Interviewer: One aspartate stands out on this target, a winged helix-turn-helix transcriptional regulator, because arginine, methionine and proline side chains of the starting minibinder all gather around it.

The target sequence is: MATRPSDPTPPVRAPDEVVGYLLKHAHLVLEERTNAALASEGITTRDLGVMRVIAAGAARSQQEIAAVLGVDRSSMVALLDALEADGVVARRPSDRDRRRNVVELTDAGRETFLRAERASIEVETRLTEPLGADGVQRLRAALRALLAAAGH

The 86-residue starting binder is: PSLSEMIDAFEKLLASAVADATEPETSNQKQQRRRVSNRFTRLSAEGDADDIRGLKAILEGYLGKSSQMDPMIRELIAQADALLAQ

Predicted complex (target, then binder):
């Protein structure tokens, strides 16, 4: 990558040839459409992501959930307070260590999660429709490979 | 929680979003703003006219406190007015 006076100038790339541009804008489109689809549930895309972590795992504290999602502690507290006030989550002492509170979905929260997850899948399906089933499979594989190489 | 309790919680959510608002808006503040908007949408769909008037009154109490949040607050008030006019 060292340059000398005679090295050729790199070609100018159109925005749609830059992987970083494509990833950013595809994400923004997906996020905006998903958030709009969640409006009737009263939650955001970040709320759904938190609920998914809660639904998928063993009982976790608020600190553990924040660590999984890379969200700062004060933002996670505010998010969980809002979800609890809406009756979507509850906090209880851990059966294994009663000094530690774990976060769970309530029955109503589980119903909200299932509806929201279906709406999210619908948005993804429509966004990826031009790719076809094989195209979606290749896209997932490519994205997983990038994330694995980055330590995900 | 009852619908009344969720409406009380909406005020706390709005108050926090207004208090945290900065220029430029951070990613966390964008999520707070979206949560306020989406929560209003859900509560106004579930509530009766008195509930919608309550949500509107809460929104009106926060106008002028944050120039960043005021445009969204005005939009939600307009949505409440449209619902009440039906």
């Amino acid at each position: 990558m060292a340059t000398r006076p005679s090295d050729p100038t790199p070609p100018v790339r159109a925005p749609d040839e830059v992987v970083g541009y494509l990833l950013k804008h595809a994400h923004l489109v997906l996020e905006e459409r998903t958030n709009a689809a969640l409006a009737s549930e009263g939650i955001t895309t970040r709320d759904l992501g938190v609920m998914r972590v809660i639904a998928a795992g063993a009982a976790r504290s608020q600190q553990e959930i924040a660590a999984v999602l890379g969200v700062d502690r004060s933002s996670m507290v505010a998010l969980l307070d809002a979800l609890e006030a809406d009756g979507v989550v509850a906090r209880r002492p851990s059966d294994r260590d009663r000094r530690r509170n774990v976060v769970e979905l309530t029955d109503a929260g589980r119903e909200t999660f299932l509806r929201a997850e279906r709406a999210s899948i619908e948005v993804e399906t429509r966004l990826t429709e031009p790719l076809g089933a094989d195209g979606v499979q290749r896209l997932r594989a490519a994205l997983r490979a990038l994330l694995a190489a980055a330590g995900h | 929680p009852s619908l009344s309790e969720m409406i009380d919680a909406f005020e706390k959510l709005l108050a926090s979003a207004v208090a945290d608002a900065t220029e430029p808006e951070t990613s966390n503040q964008k999520q707070q703003r979206r949560r306020v908007s989406n929560r209003f949408t859900r509560l106004s769909a579930e509530g009766d006219a008195d509930d919608i008037r309550g949500l509107k009154a809460i929104l009106e109490g926060y106008l002028g406190k944050s120039s960043q949040m005021d445009p969204m607050i005005r939009e939600l008030i307009a949505q409440a007015d449209a619902l009440l006019a039906q």

What kind of evidence are we discussing?

Designer: All the structures and effects on binding are computed by a structure prediction model, with none measured at the bench.

Interviewer: How does the binder sit?

Designer: Mostly on its second helix. Binder Ser27, Asn28 and Gln31 lie by target Arg46. Farther along, the helix crosses the target loop from Gly42 to Thr44 and reaches that aspartate, Asp86. Each variant is compared with the incumbent, the best design so far.

Interviewer: What does p.Ser27Glu do, in that second helix?

Designer: It is predicted to be harmless, with no gain, so the start remains the incumbent. Serine's hydrogen bond to target Arg46 goes, and the glutamate sits near the like charge of target Glu31. Meanwhile binder Lys30 gains a salt bridge to that same Glu31, which may offset the cost.

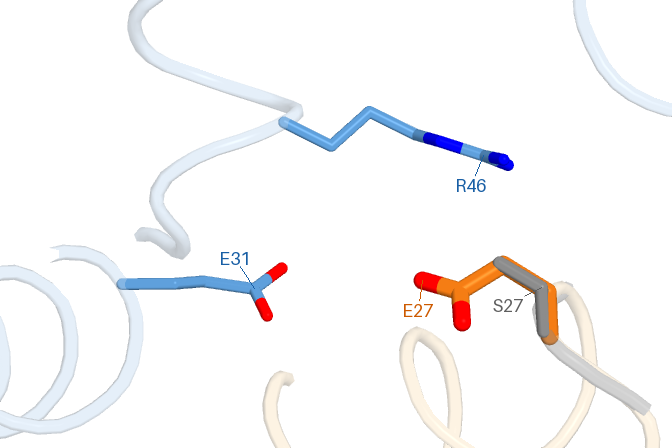
The p.Ser27Glu swap, with the old side chain gray, the new one orange, and target Glu31 and Arg46 blue. Here and below, any dashes link polar atoms that lie close in one sampled model; the text counts only contacts that most of the models share.

Interviewer: And p.Asn38Gln, farther along the helix?

Designer: Computed binding goes down sharply. The binder's asparagine hydrogen-bonds to the backbone of target Asn35 and Ile43 and to the Asn35 side chain, while resting against target Ala39 and Gly42. With glutamine, the binder has no reliable placement. The amide is the same, so the extra methylene probably spoils a close fit.

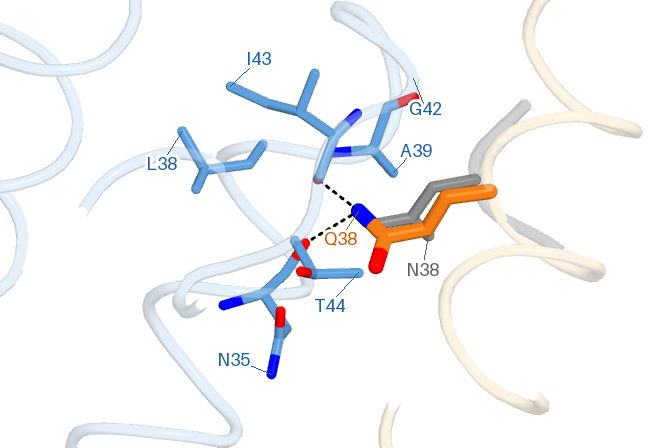
The p.Asn38Gln swap beside target Asn35, Ala39, Gly42 and Ile43.

Interviewer: How does p.Arg39Tyr fare?

Designer: It is strongly disfavored by the calculation. Binder Arg39 lies against target Asp86, forms a salt bridge with it and hydrogen-bonds to the backbone of target Gly42. Tyrosine offers neither the charge nor the flexibility, a plausible reason why the modelled complex becomes uncertain.

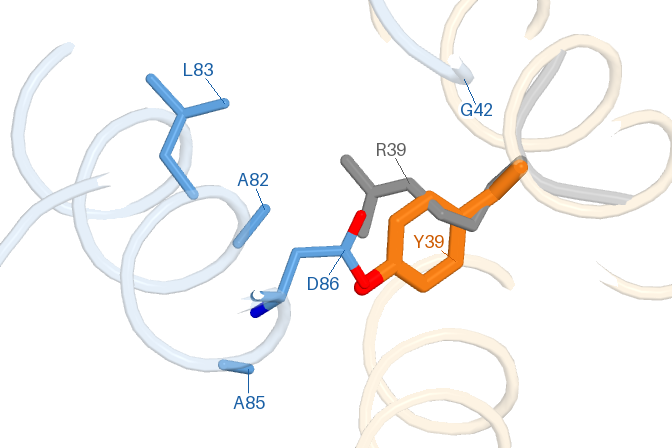
The p.Arg39Tyr variant laid onto the incumbent's pose, near target Gly42, Ala82 and Asp86.

Interviewer: What about p.Asn38Asp?

Designer: A large predicted loss, with no trustworthy pose. Aspartate is about the size of asparagine, but its side chain cannot donate a hydrogen bond to a backbone carbonyl. It also brings negative charge to a rather acidic surface, so matching size alone seems insufficient.

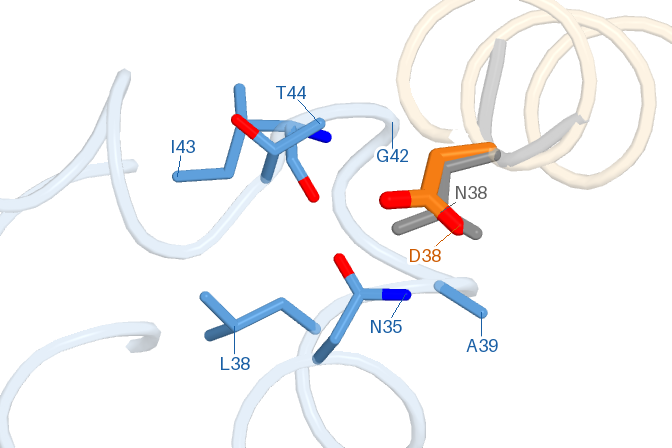
The p.Asn38Asp variant overlaid on the incumbent's pose, with target Asn35, Ala39, Gly42 and Ile43.

Interviewer: Where does p.Arg39His land?

Designer: Predicted affinity decreases greatly, and the binder's position is again in doubt. Histidine is shorter than arginine and mostly neutral, so it probably cannot both pair with target Asp86 and reach the backbone of target Gly42.

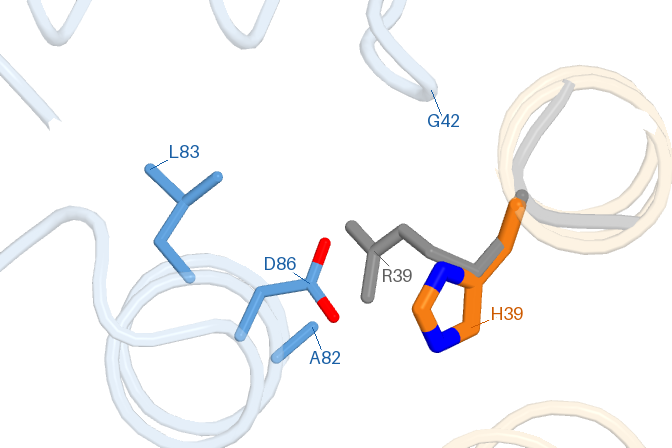
The p.Arg39His variant placed on the incumbent's pose, by target Gly42, Ala82 and Asp86.

Interviewer: Take p.Arg42Lys, about a turn along.

Designer: That is a predicted gain, and it becomes the incumbent. Like arginine, lysine rests against target Glu41 and Gly42 and forms a salt bridge with target Asp86. Binder Lys30 also picks up its bridge to target Glu31, but that appears with p.Ser27Glu too, without a net benefit. The contacts don't fully explain this result.

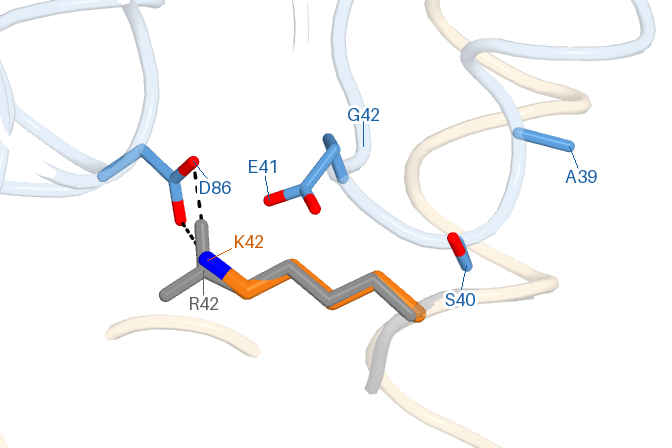
The p.Arg42Lys swap next to target Glu41, Gly42 and Asp86.

Interviewer: With that lysine in place, what does p.Arg35Val do?

Designer: It is predicted to be very harmful. Binder Arg35 leans on target Thr44 and forms a salt bridge with target Asp47. Valine is short and uncharged, so it cannot supply that pairing, and no convincing arrangement of the complex emerges.

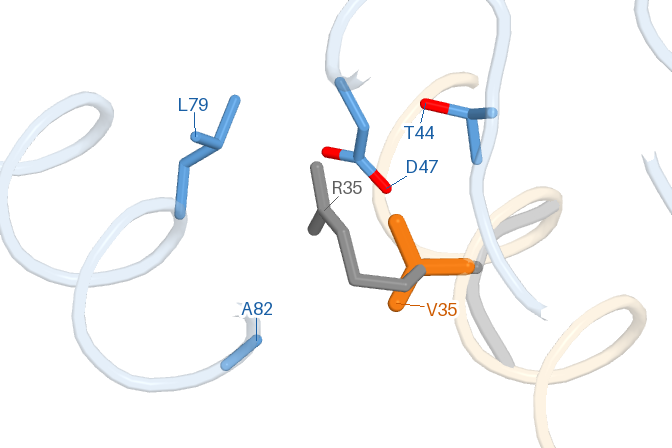
The p.Arg35Val variant laid onto the incumbent's pose, facing target Thr44, Asp47 and Leu79.

Interviewer: And next door, p.Arg34Ile?

Designer: Computed binding goes up, so Ile34 joins Lys42 in the incumbent. The arginine pairs with target Glu31 and touches target Asn35. Isoleucine gives up the salt bridge but nestles against both Asn35 and Thr44 of the target. Binder Asn38 also loses its bond to the side chain of target Asn35. Compact nonpolar packing appears to be worth more here than those polar links.

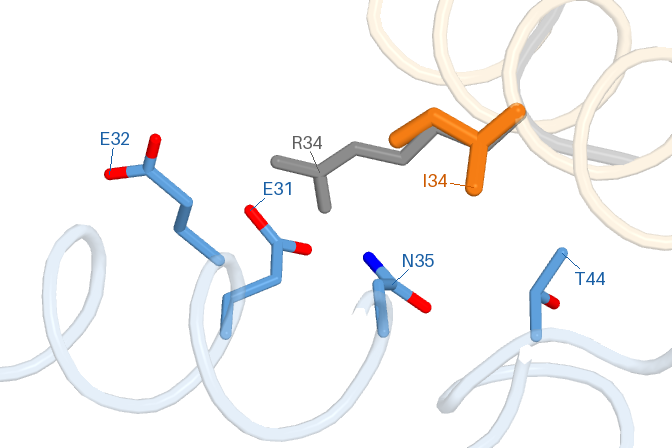
The p.Arg34Ile swap among target Glu31, Glu32, Asn35 and Thr44.

Interviewer: What happens with p.Arg35His?

Designer: The calculation disfavors it. Histidine keeps contact with target Thr44 but loses the salt bridge to target Asp47. Elsewhere, binder Ser27 lets go of target Arg46, and binder Lys42 loses its bridge to target Asp86. That suggests the arginine helps seat the whole helix.

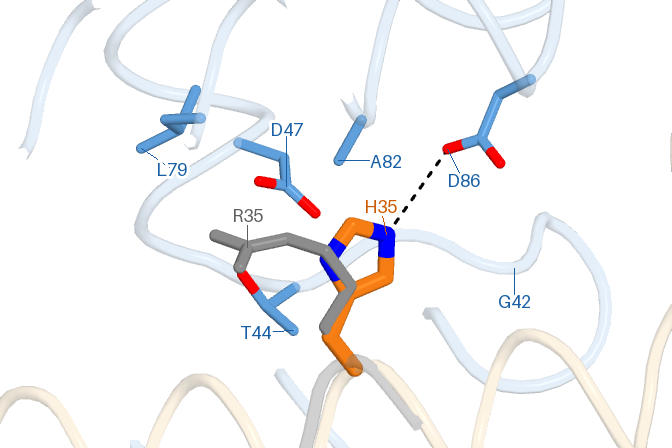
The p.Arg35His swap with target Thr44, Asp47, Leu79 and Asp86.

Interviewer: How about p.Lys42Ala?

Designer: Predicted affinity decreases. Alanine only grazes the target stretch from Ala39 to Gly42, and the salt bridge to target Asp86 disappears. Alanine suits a helix well, so the missing reach and charge are the likelier cause.

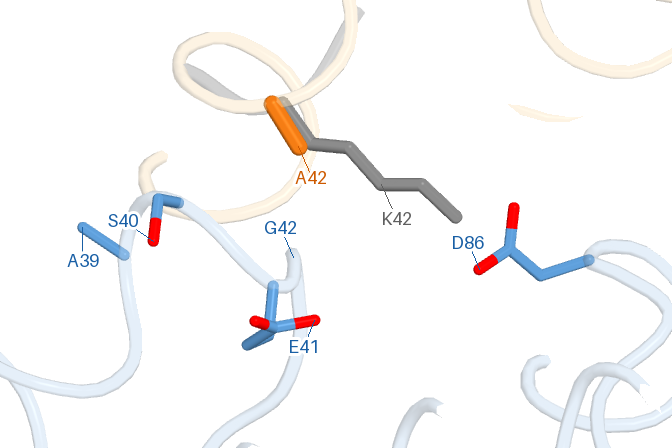
The p.Lys42Ala swap alongside target Ala39, Ser40, Glu41, Gly42 and Asp86.

Interviewer: And p.Lys42Thr?

Designer: Computed binding goes down steeply, and lysine stays. Threonine settles against target Ser40 and Glu41, without lysine's contacts to target Gly42 and Asp86. Alanine lacks the charge too, so the larger drop may reflect threonine's branching near the backbone, which helices tolerate poorly.

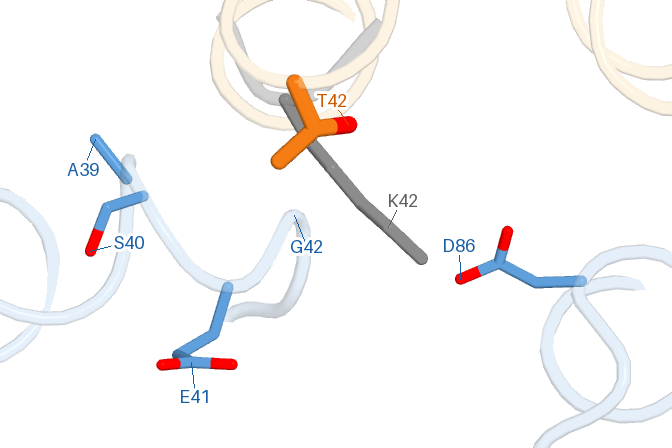
The p.Lys42Thr swap near target Ser40, Glu41, Gly42 and Asp86.

Interviewer: Over in the binder's first helix, what does p.Met6Arg do?

Designer: It is predicted to be helpful, and it is carried forward with Ile34 and Lys42. Methionine simply lies against target Asp86, whereas arginine keeps that contact and adds a salt bridge. Binder Arg35 now also touches target Leu79, and binder Lys42 adds packing against target Asp86. A positive partner seems to suit that carboxylate better than a nonpolar neighbor does.

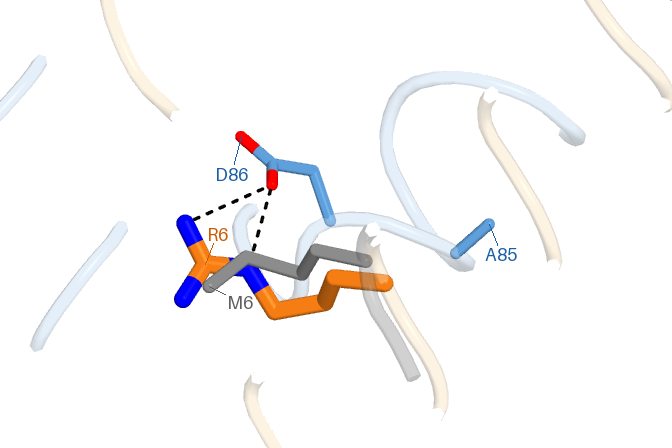
The p.Met6Arg swap beside target Ala85 and Asp86.

Interviewer: How does p.Ser27Glu behave on this incumbent?

Designer: Predicted affinity is essentially unchanged, and serine is retained. Again the hydrogen bond to target Arg46 gives way to a negative charge near target Glu31. This time no new contact appears in compensation, which suggests that the serine's bond contributes little.

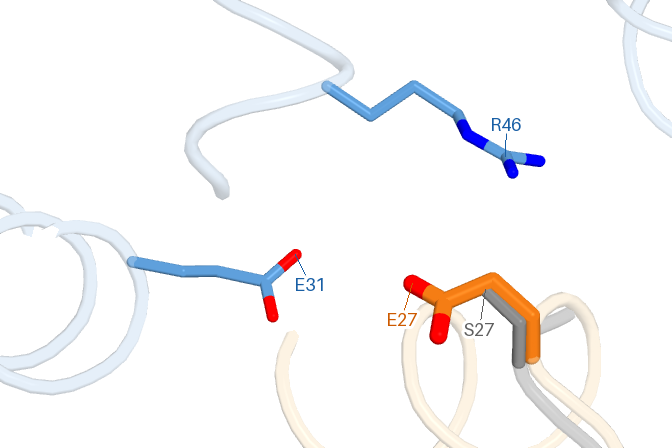
The p.Ser27Glu swap with target Glu31 and Arg46.

Interviewer: What about p.Met72Ala, in the binder's fourth helix?

Designer: It is neutral in the calculation and isn't adopted. Neither methionine nor alanine makes lasting contact with the target, so shortening the side chain takes nothing directly from the interface.

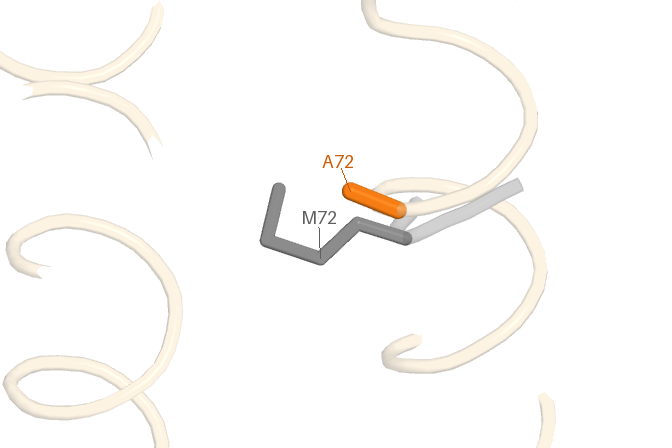
The p.Met72Ala swap, with no target residue near enough to be drawn.

Interviewer: Back in the second helix, p.Arg35Ile?

Designer: The predicted loss is large. The incumbent's arginine lies along target Thr44 and Leu79 while pairing with target Asp47, and with isoleucine the binder cannot be placed with confidence. Valine, histidine and isoleucine all lack a long arm with a positive tip, which is probably what this position needs.

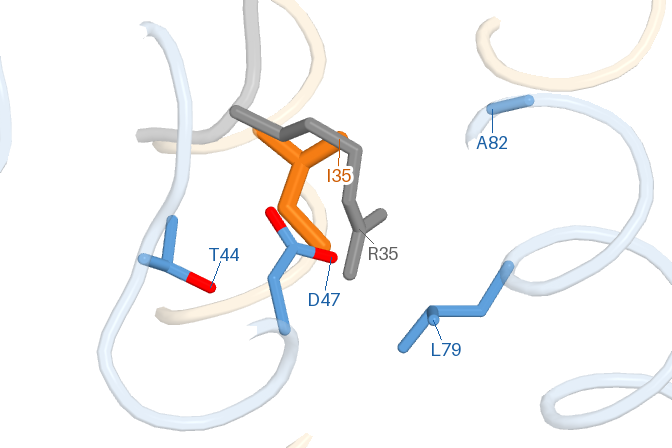
The p.Arg35Ile swap facing target Thr44, Asp47, Leu79 and Ala82.

Interviewer: What does p.Asn38Gln do in the current background?

Designer: The calculation disfavors it heavily. Here there is a pose to inspect. Glutamine still touches target Ala39 and Gly42 and bonds to the backbone of target Asn35, but its other backbone partner shifts from target Ile43 to Ala39. Binder Arg35 also loses touch with target Leu79. The longer side chain apparently finds hydrogen bonds at the expense of the fit against the loop.

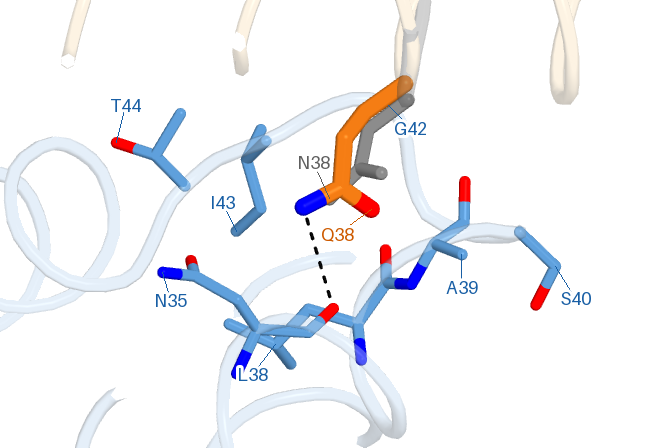
The p.Asn38Gln swap amid target Asn35, Ala39, Gly42 and Ile43.

Interviewer: And p.Arg39Phe?

Designer: It is predicted to be harmful. The ring still rests on target Asp86, but the salt bridge goes, as do the hydrogen bonds that the incumbent's arginine makes to the backbone of target Gly42 and Ala82. Binder Pro1 gains contact with target Asp86, evidently too little to compensate. The drop is milder than with tyrosine or histidine, but the incumbent differs, so the rings can't be compared directly.

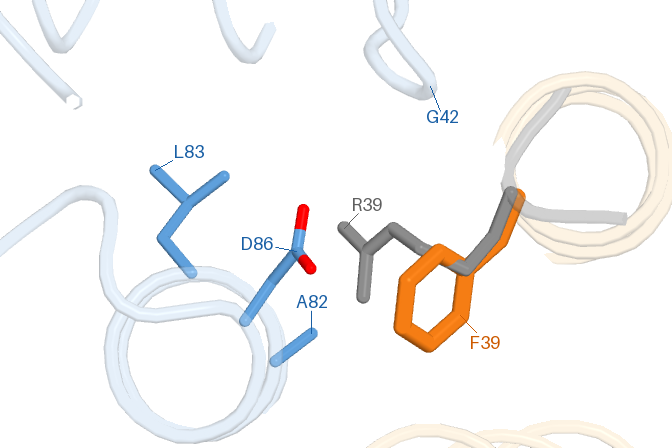
The p.Arg39Phe swap by target Gly42, Ala82, Leu83 and Asp86.

Interviewer: How does p.Ser27Asn come out?

Designer: Computed binding holds about level, and the incumbent stands. Asparagine loses the hydrogen bond to target Arg46 and finds no consistent partner of its own. As with glutamate, that bond looks dispensable.

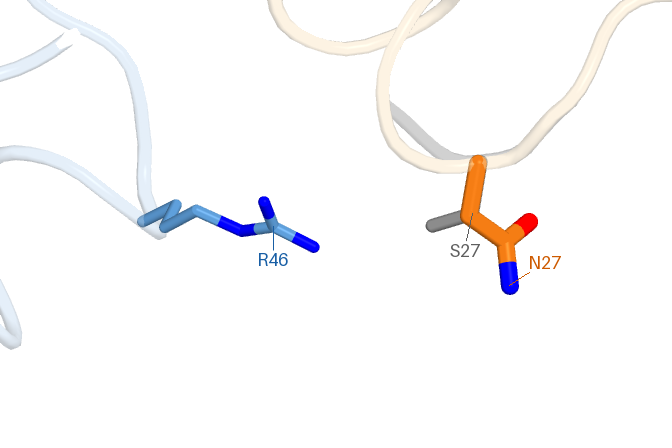
The p.Ser27Asn swap near target Arg46.

Interviewer: Which design ranks best overall?

Designer: The one carrying p.Met6Arg/p.Arg34Ile/p.Arg42Lys. The calculation strongly favors it over the start, and its interface is predicted with confidence.

Its sequence is: PSLSERIDAFEKLLASAVADATEPETSNQKQQRIRVSNRFTKLSAEGDADDIRGLKAILEGYLGKSSQMDPMIRELIAQADALLAQ

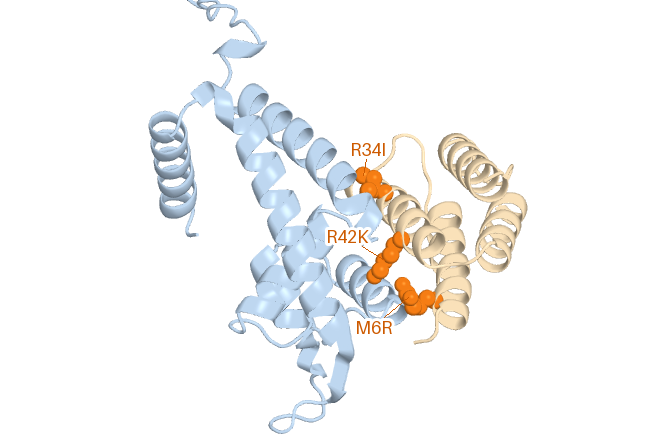
The whole final complex, with the target pale blue, the binder pale orange and the side chains of p.Met6Arg/p.Arg34Ile/p.Arg42Lys as orange spheres.

Interviewer: So what does this target want from a binder?

Designer: The predictions favor a helix laid across the target loop from Gly42 to Thr44, with asparagine at binder position 38 bonding to the target backbone. Around it they favor long, positive side chains: binder Arg35 for target Asp47, and binder Arg6, Arg39 and Lys42 for target Asp86. Charge isn't the whole story, since lysine outranks arginine at binder position 42, and at 34 isoleucine against target Asn35 and Thr44 outranks a salt-bridging arginine.

Binder positions 27 and 72 tolerate the swaps tried. Binder Pro1, Asn28, Lys30, Gln31 and Thr41 also touch the target, but no variant tests their importance. To preserve predicted affinity, avoid lengthening binder Asn38 or making it acidic, putting rings at 39, or placing shorter, neutral side chains at 35 and 42.